The target is a condensation domain-containing protein from Actinomycetota.

Target sequence: MLSAVPDSEPDSAARMWHVTLTVEGAPVSASAIREALERLSDEHPFLLAGRYAPTRAEVRYWDEALDASTAMSLAARLWDEHRVSAGLPDWQVVGVEVIDQGNFHRRGRTAHGQLGLVAAGRILPF

Starting minibinder sequence: SLDEDYVVEIRKAAGESFLIFENKRTGRAMAFAINLKEFGLGDGELSEEEKEEYFEELKDAESEEEFRRRLRRFQ

Folding the sequences together gives this model.
């Protein structure tokens, strides 16, 4: 429309998102990708888990964003932003899933027996 | 309906085509690389009818694997 409402539009409700980022590329050794994901985990303290194979990895973490589109955009840049510092292979993003915190915990609640005390595997192969 | 409940589109980035899906009611969104020829999506332009049909079929998929499987059935 031609004019915007001048009222402030506070974004005080920035949301937490469970992010799953999937990347693929040329083969690397299992030890190389495992060690790189361990360094990524050190650099990104909200990282929950990493899974790897010689050509593929999956990283799950919490991130803050105003909406799903922003969360996905941030996720799409994560691998490249940490590539040099964590020693990640030059792999391409092939998938992103984001779920807001409320809906993520609602789905987890149906998996009765998970009380948040179960230790998640940090960096493990698929 | 309108786009108030969902997003379904094909977007190109970094030399790849991505299917973008968002369910605004549940706050779940996905983007994943897709081969347009494999899924019969032509140039990636989706009609409004296709977008609605894809959303209704895909909104209940619980994993990326199930999502891709359902998408293939539109072939």
């Amino acid at each position: 429309m031609l004019s915007a409402v001048p009222d402030s539009e506070p974004d005080s409700a920035a949301r937490m998102w469970h992010v799953t980022l999937t990347v693929e590329g040329a083969p690397v050794s299992a030890s190389a990708i495992r060690e790189a994901l361990e360094r990524l985990s050190d650099e990104h303290p909200f990282l929950l888990a990493g899974r790897y194979a010689p050509t593929r990895a999956e990283v799950r973490y919490w991130d803050e964003a105003l909406d799903a589109s922003t969360a996905m955009s941030l996720a799409a840049r994560l691998w490249d932003e940490h590539r040099v510092s964590a020693g990640l292979p030059d792999w391409q993003v092939v998938g992103v899933e984001v779920i807001d915190q409320g809906n993520f915990h609602r789905r987890g609640r149906t998996a009765h027996g998970q009380l948040g005390l179960v230790a998640a595997g940090r960096i493990l192969p698929f | 309906s309108l786009d108030e409940d969902y997003v379904v589109e094909i977007r190109k980035a970094a030399g790849e085509s991505f299917l973008i899906f968002e369910n605004k009611r549940t706050g779940r969104a996905m983007a994943f690389a897709i081969n347009l020829k494999e899924f019969g999506l032509g140039d990636g332009e989706l009609s409004e009818e296709e977008k609605e049909e894809y959303f209704e079929e895909l909104k209940d998929a619980e994993s990326e694997e199930e999502f891709r499987r359902r998408l293939r059935r539109f072939q």

Every structure and binding effect described here comes from prediction, and none has been measured.

What happens when M30F puts an aromatic ring on the binder's third strand? The variant ranks worse than the starting design, which remains the reference, the best design so far and the basis for the next step. M30 rests against target E97, whereas with phenylalanine the binder cannot be placed reliably. In this setting, a rigid ring may be harder to accommodate than a flexible methionine.

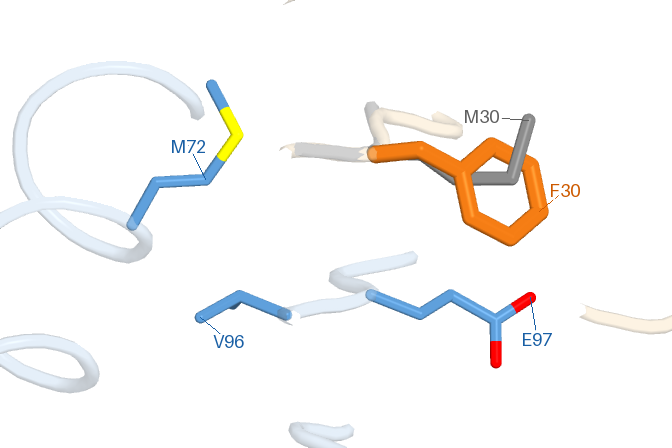
M30F is shown near target M72, V96 and E97, with the old side chain in gray, the new one in orange and target residues in blue. Here and below, any dashes link polar atoms that lie close in one sampled model; the text counts only contacts that most of the models share.

How does the binder respond to A14T in a loop together with E22D on its second strand? Predicted affinity is essentially unchanged, and neither mutation is kept. Position 14 has no lasting contact with the target as alanine or threonine, and either acid at position 22 only grazes target A68, so little changes at the interface.

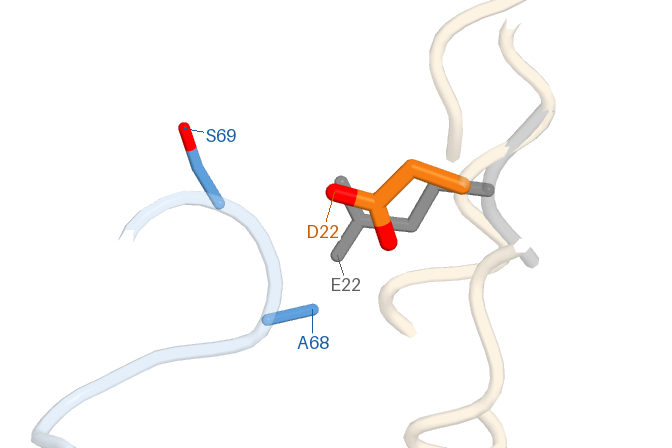
The binder's E22D mutation is shown beside target A68 and S69.

What does A33Y do on the third strand? It gives a predicted loss, so alanine stays. A33 forms a backbone hydrogen bond with target V94 and also sits against that residue. The tyrosine variant has no dependable binding arrangement, which suggests that a large ring does not fit where the two strands pair.

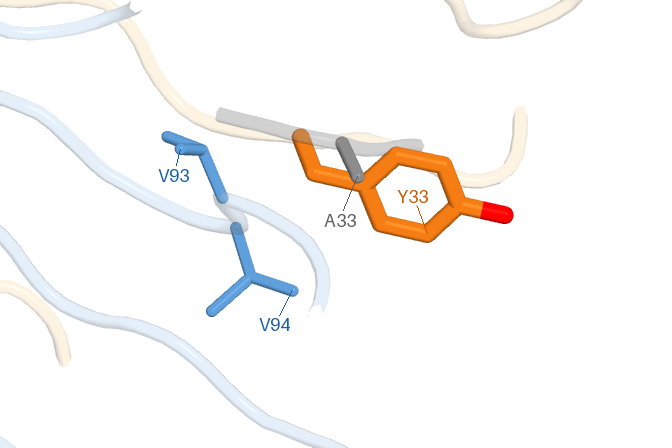
A33Y is shown with target V93 and V94.

Does it matter if E64D shortens an acidic side chain on the binder's second helix? It does: the variant is a poorer predicted binder and is set aside. E64 only brushes target R56, yet with aspartate the binder's placement becomes uncertain. The charge is the same, and so slight a contact does not explain the loss.

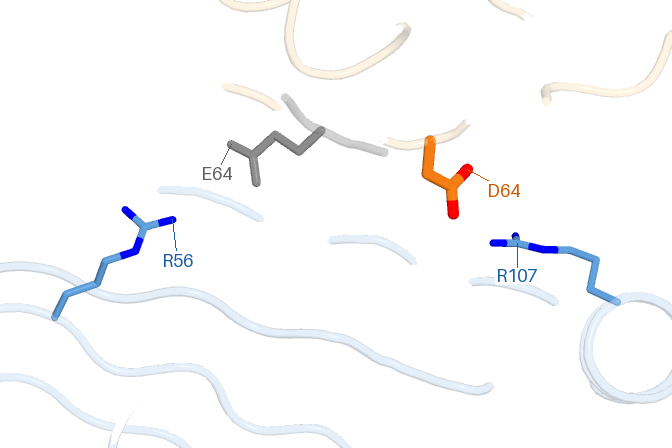
E64D is overlaid on the reference's pose, with target R56 and R107 drawn.

How does A31V, in the middle of the third strand, compare with the reference? Predicted affinity is lower, and A31 is retained. Its backbone hydrogen bonds to that of target V96, but the valine variant finds no well-defined position on the target. Valine generally suits strands, so the likelier trouble is a lack of room for its branched side chain.

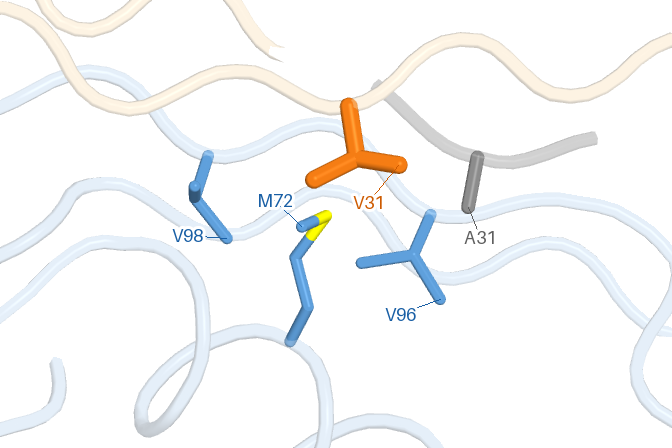
A31V is superimposed on the reference's pose among target M72, V96 and V98.

What comes of combining F32A on the third strand with E65D on the second helix? The result is a large predicted gain, and this variant becomes the reference. Position 32 makes only glancing contact with target V94 and G95, before and after. E65 has no steady partner, while D65 forms a salt bridge with target R56. Elsewhere, binder I20 now meets target M72 and binder E64 meets target V96, although binder R68 comes near the similarly charged target R56. Removing the ring may let the binder settle more closely, and the salt bridge may help, but this step cannot separate the two mutations.

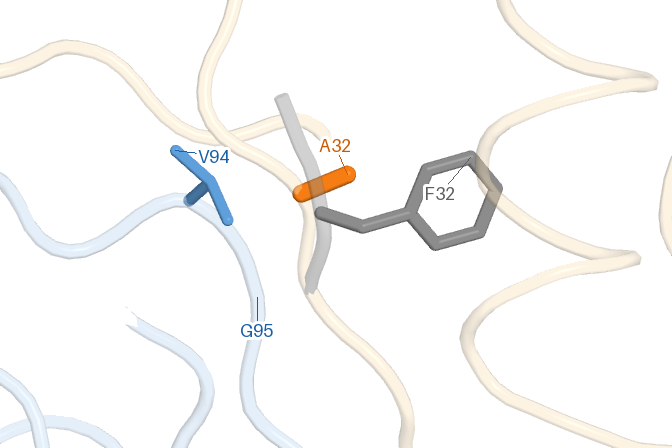
The binder's F32A mutation is shown next to target V94 and G95.

What if A31E places a charge on the third strand? The design ranks far worse and is dropped. Alanine supports backbone pairing with target V96, whereas glutamate leaves the modelled complex uncertain. Burying a charge could be costly, and since valine also loses here, a shared explanation is that the site needs a small side chain.

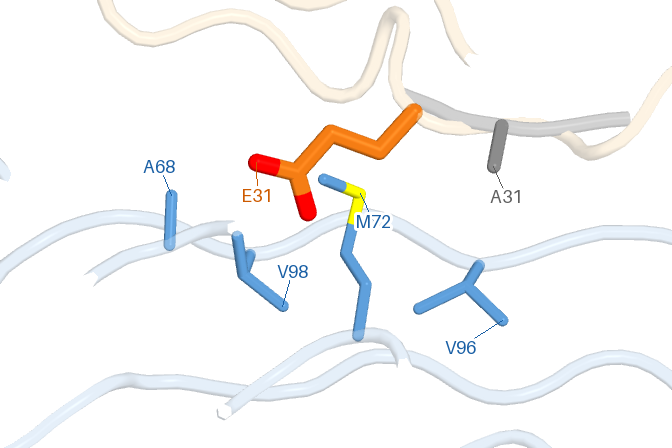
A31E is laid onto the reference's pose near target A68, M72, V96 and V98.

How does M30F fare in a binder that carries F32A and E65D? This time predicted affinity is higher, and the mutation joins the reference. F30 lies against target E97 as methionine does, perhaps offering a broader surface to the carbon portion of that side chain. Positions 30 and 32 point to the same face of the strand, so removing one ring may have made room for another. Whatever the cause, the same mutation can rank differently as its surroundings change.

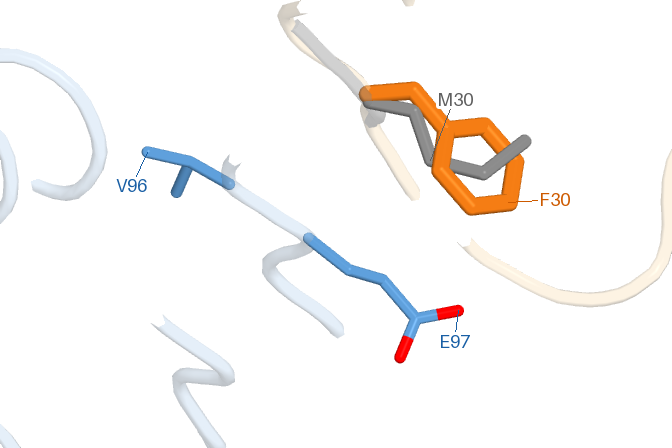
M30F is shown alongside target V96 and E97.

What is the effect of R11A on the first strand together with A29R on the third? The pair brings a large predicted loss and is not carried forward. In the reference, R11 hydrogen bonds to target S69, while A29 nestles against target M72 and pairs with the backbone of target V98. The variant cannot be positioned with any certainty. Losing the bond to S69, crowding a long charged side chain against M72, or both could be responsible.

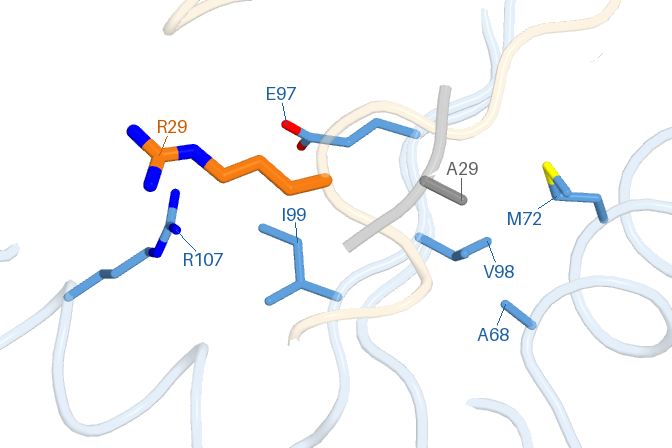
A29R is overlaid on the reference's pose, with target residues including M72, E97 and V98.

What happens when E64K reverses a charge on the second helix? Predicted affinity is much lower, so the reference stands. Here E64 hydrogen bonds to target T22 and the backbone of target V96, and lies against target G95 and V96, though close to the acidic target E58. Lysine forms a salt bridge with E58 and contacts target T20, T22, G95 and V96, while binder F18 gains contact with target A76. Both hydrogen bonds disappear, however. The contacts alone do not explain the loss, but a positive charge may be costly to shield from water here, even with a partner nearby.

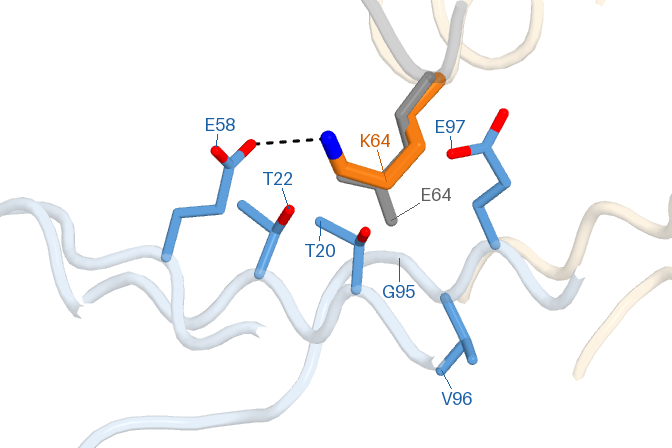
E64K is shown among target T20, T22, E58, G95, V96 and E97.

How does the design respond to G27Y at the start of the third strand? It becomes a far poorer predicted binder, and glycine is kept. G27 makes a backbone hydrogen bond with target D100, and no reliable complex emerges with tyrosine. Glycine takes little space and allows backbone angles that other residues resist, either of which may matter where the loop enters the strand.

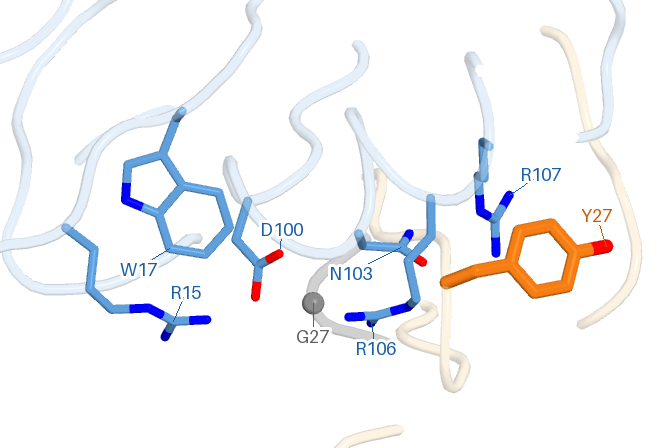
G27Y is superimposed on the reference's pose near target W17, D100, N103 and R107.

What does D65Q, a swap from acid to neutral amide on the second helix, do to the ranking? It leaves it about level, and D65 stays. The salt bridge with target R56 disappears, and glutamine finds no steady partner. Binder E64 also loses its hydrogen bond to the backbone of target V96 and gains contact with target E97. The salt bridge therefore seems dispensable in this design.

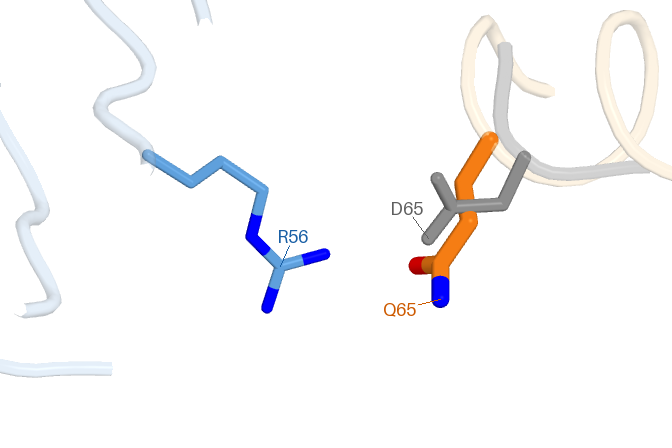
D65Q is shown with target R56.

And if E64I puts a hydrophobic side chain on the second helix? The variant is a better predicted binder and takes over as the reference. Glutamate's hydrogen bonds to target T22 and V96 are gone, as is its like-charge encounter with target E58. Isoleucine simply rests on target G95. Since glycine has no side chain, it may leave a patch that a nonpolar group covers well. Aspartate and lysine both lose at this position, which fits a preference for an uncharged residue, even one with fewer contacts.

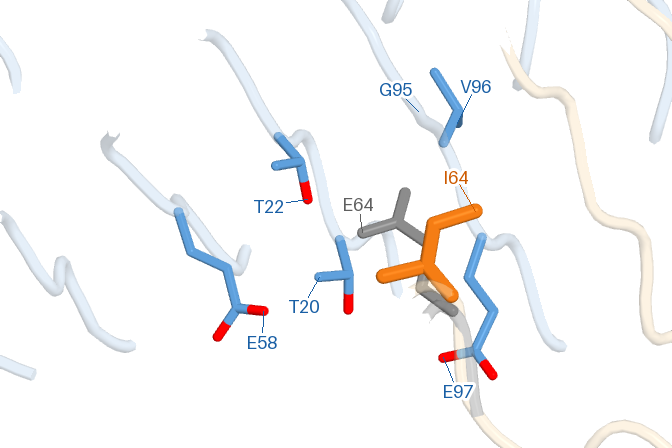
E64I is shown with target T22, E58, G95, V96 and their neighbors.

With isoleucine next door, how does D65Q compare? There is no appreciable change in predicted affinity, so the reference keeps aspartate. Glutamine trades the salt bridge with target R56 for a hydrogen bond to target E58. Binder I64 gains contact with target V96, and binder R68 is no longer close to R56. These shifts may offset one another, or position 65 may simply tolerate different polar residues.

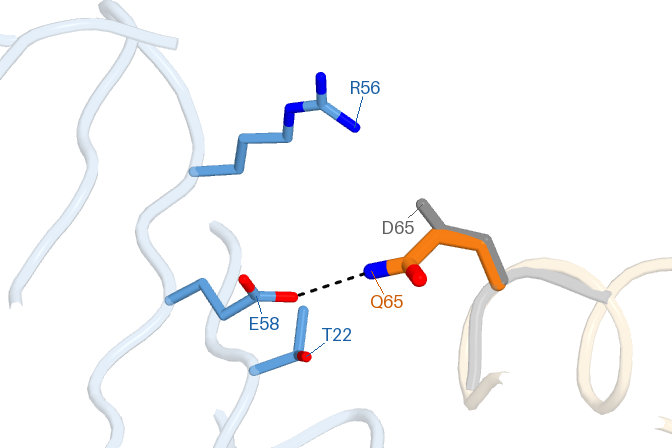
D65Q is shown near target T22, R56 and E58.

What follows from R11P on the first strand? A large predicted loss follows, and arginine is retained. R11 hydrogen bonds to target S69, while proline makes no lasting contact with the target. Proline also lacks a backbone amide hydrogen and often disrupts strands, so the loss may reflect strain in the binder's own sheet as well as the missing bond.

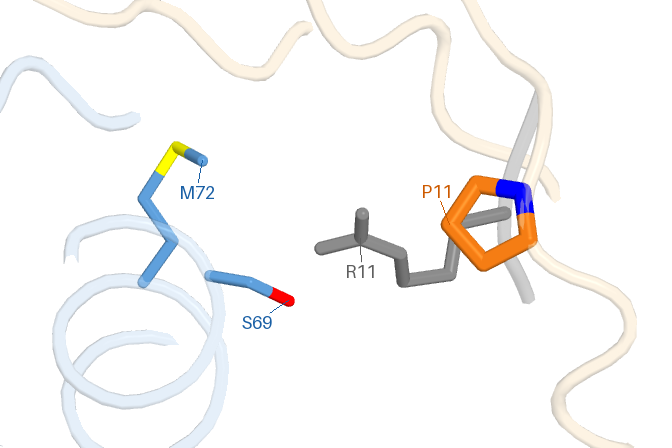
R11P is shown beside target S69 and M72.

How do E22Y on the second strand and R68W on the second helix fare together? They rank far worse, leaving the reference as it is. Position 22 lies against target A68 with either side chain. R68, despite its nearness to target R56, forms a salt bridge with target E24 and leans on target V94, whereas tryptophan offers only a hydrogen bond to the V94 backbone. The backbone of binder T26 also switches its hydrogen bond from target N103 to target R107. Losing the arginine's contacts is a plausible cause, but the tyrosine may contribute too.

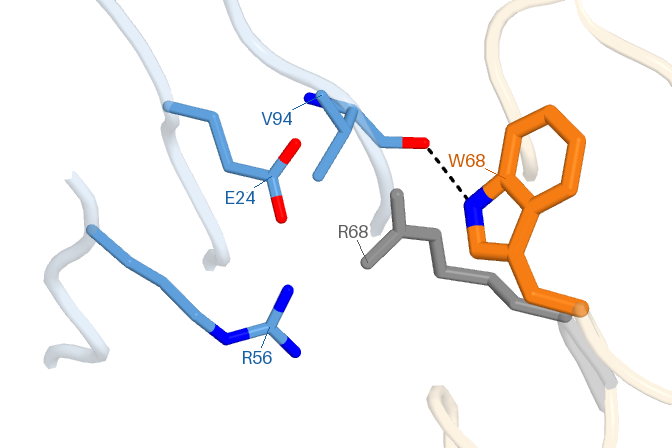
The binder's R68W mutation is shown with target E24, R56 and V94.

The best design of the series carries M30F, F32A, E64I and E65D. It ranks far better than the start, and its interface is predicted with confidence.

Final sequence: SLDEDYVVEIRKAAGESFLIFENKRTGRAFAAAINLKEFGLGDGELSEEEKEEYFEELKDAESIDEFRRRLRRFQ

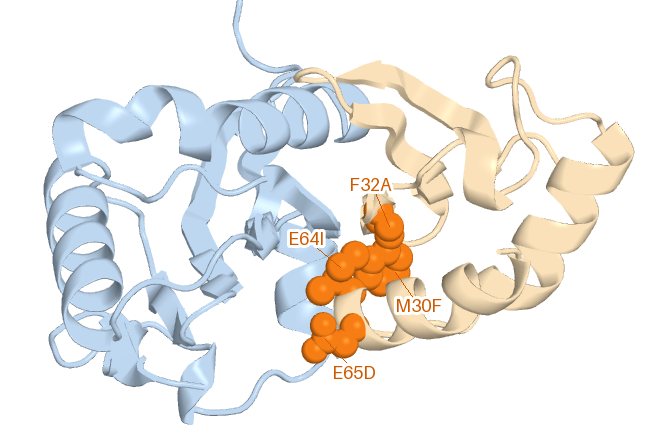
The whole final complex is shown with the target in pale blue, the binder in pale orange and the side chains that differ from the start as orange spheres.

For this target, the predictions favor a binder whose third strand pairs closely with the target's, with binder G27, A29, A31 and A33 bonding to the backbones of target D100, V98, V96 and V94, respectively. These positions appear to need small residues. Enlarging 27, 31 or 33 alone lowers predicted affinity, while the evidence at 29 comes only from a double mutation. On the strand's other face, phenylalanine at 30 is favored against target E97, but only in the design that already has A32 and D65.

Around that strand, the predictions favor a hydrophobic isoleucine at binder position 64 over target G95, and accept either aspartate or glutamine at 65. The best design also keeps binder R11 bonded to target S69 and binder R68 paired with target E24, while binder F18, I20 and E22 cover target V93, M72 and A68. The changes to avoid, by these predictions, are added bulk at the strand-pairing positions, a charged residue at 64, proline at 11, and the combination of tyrosine at 22 with tryptophan at 68.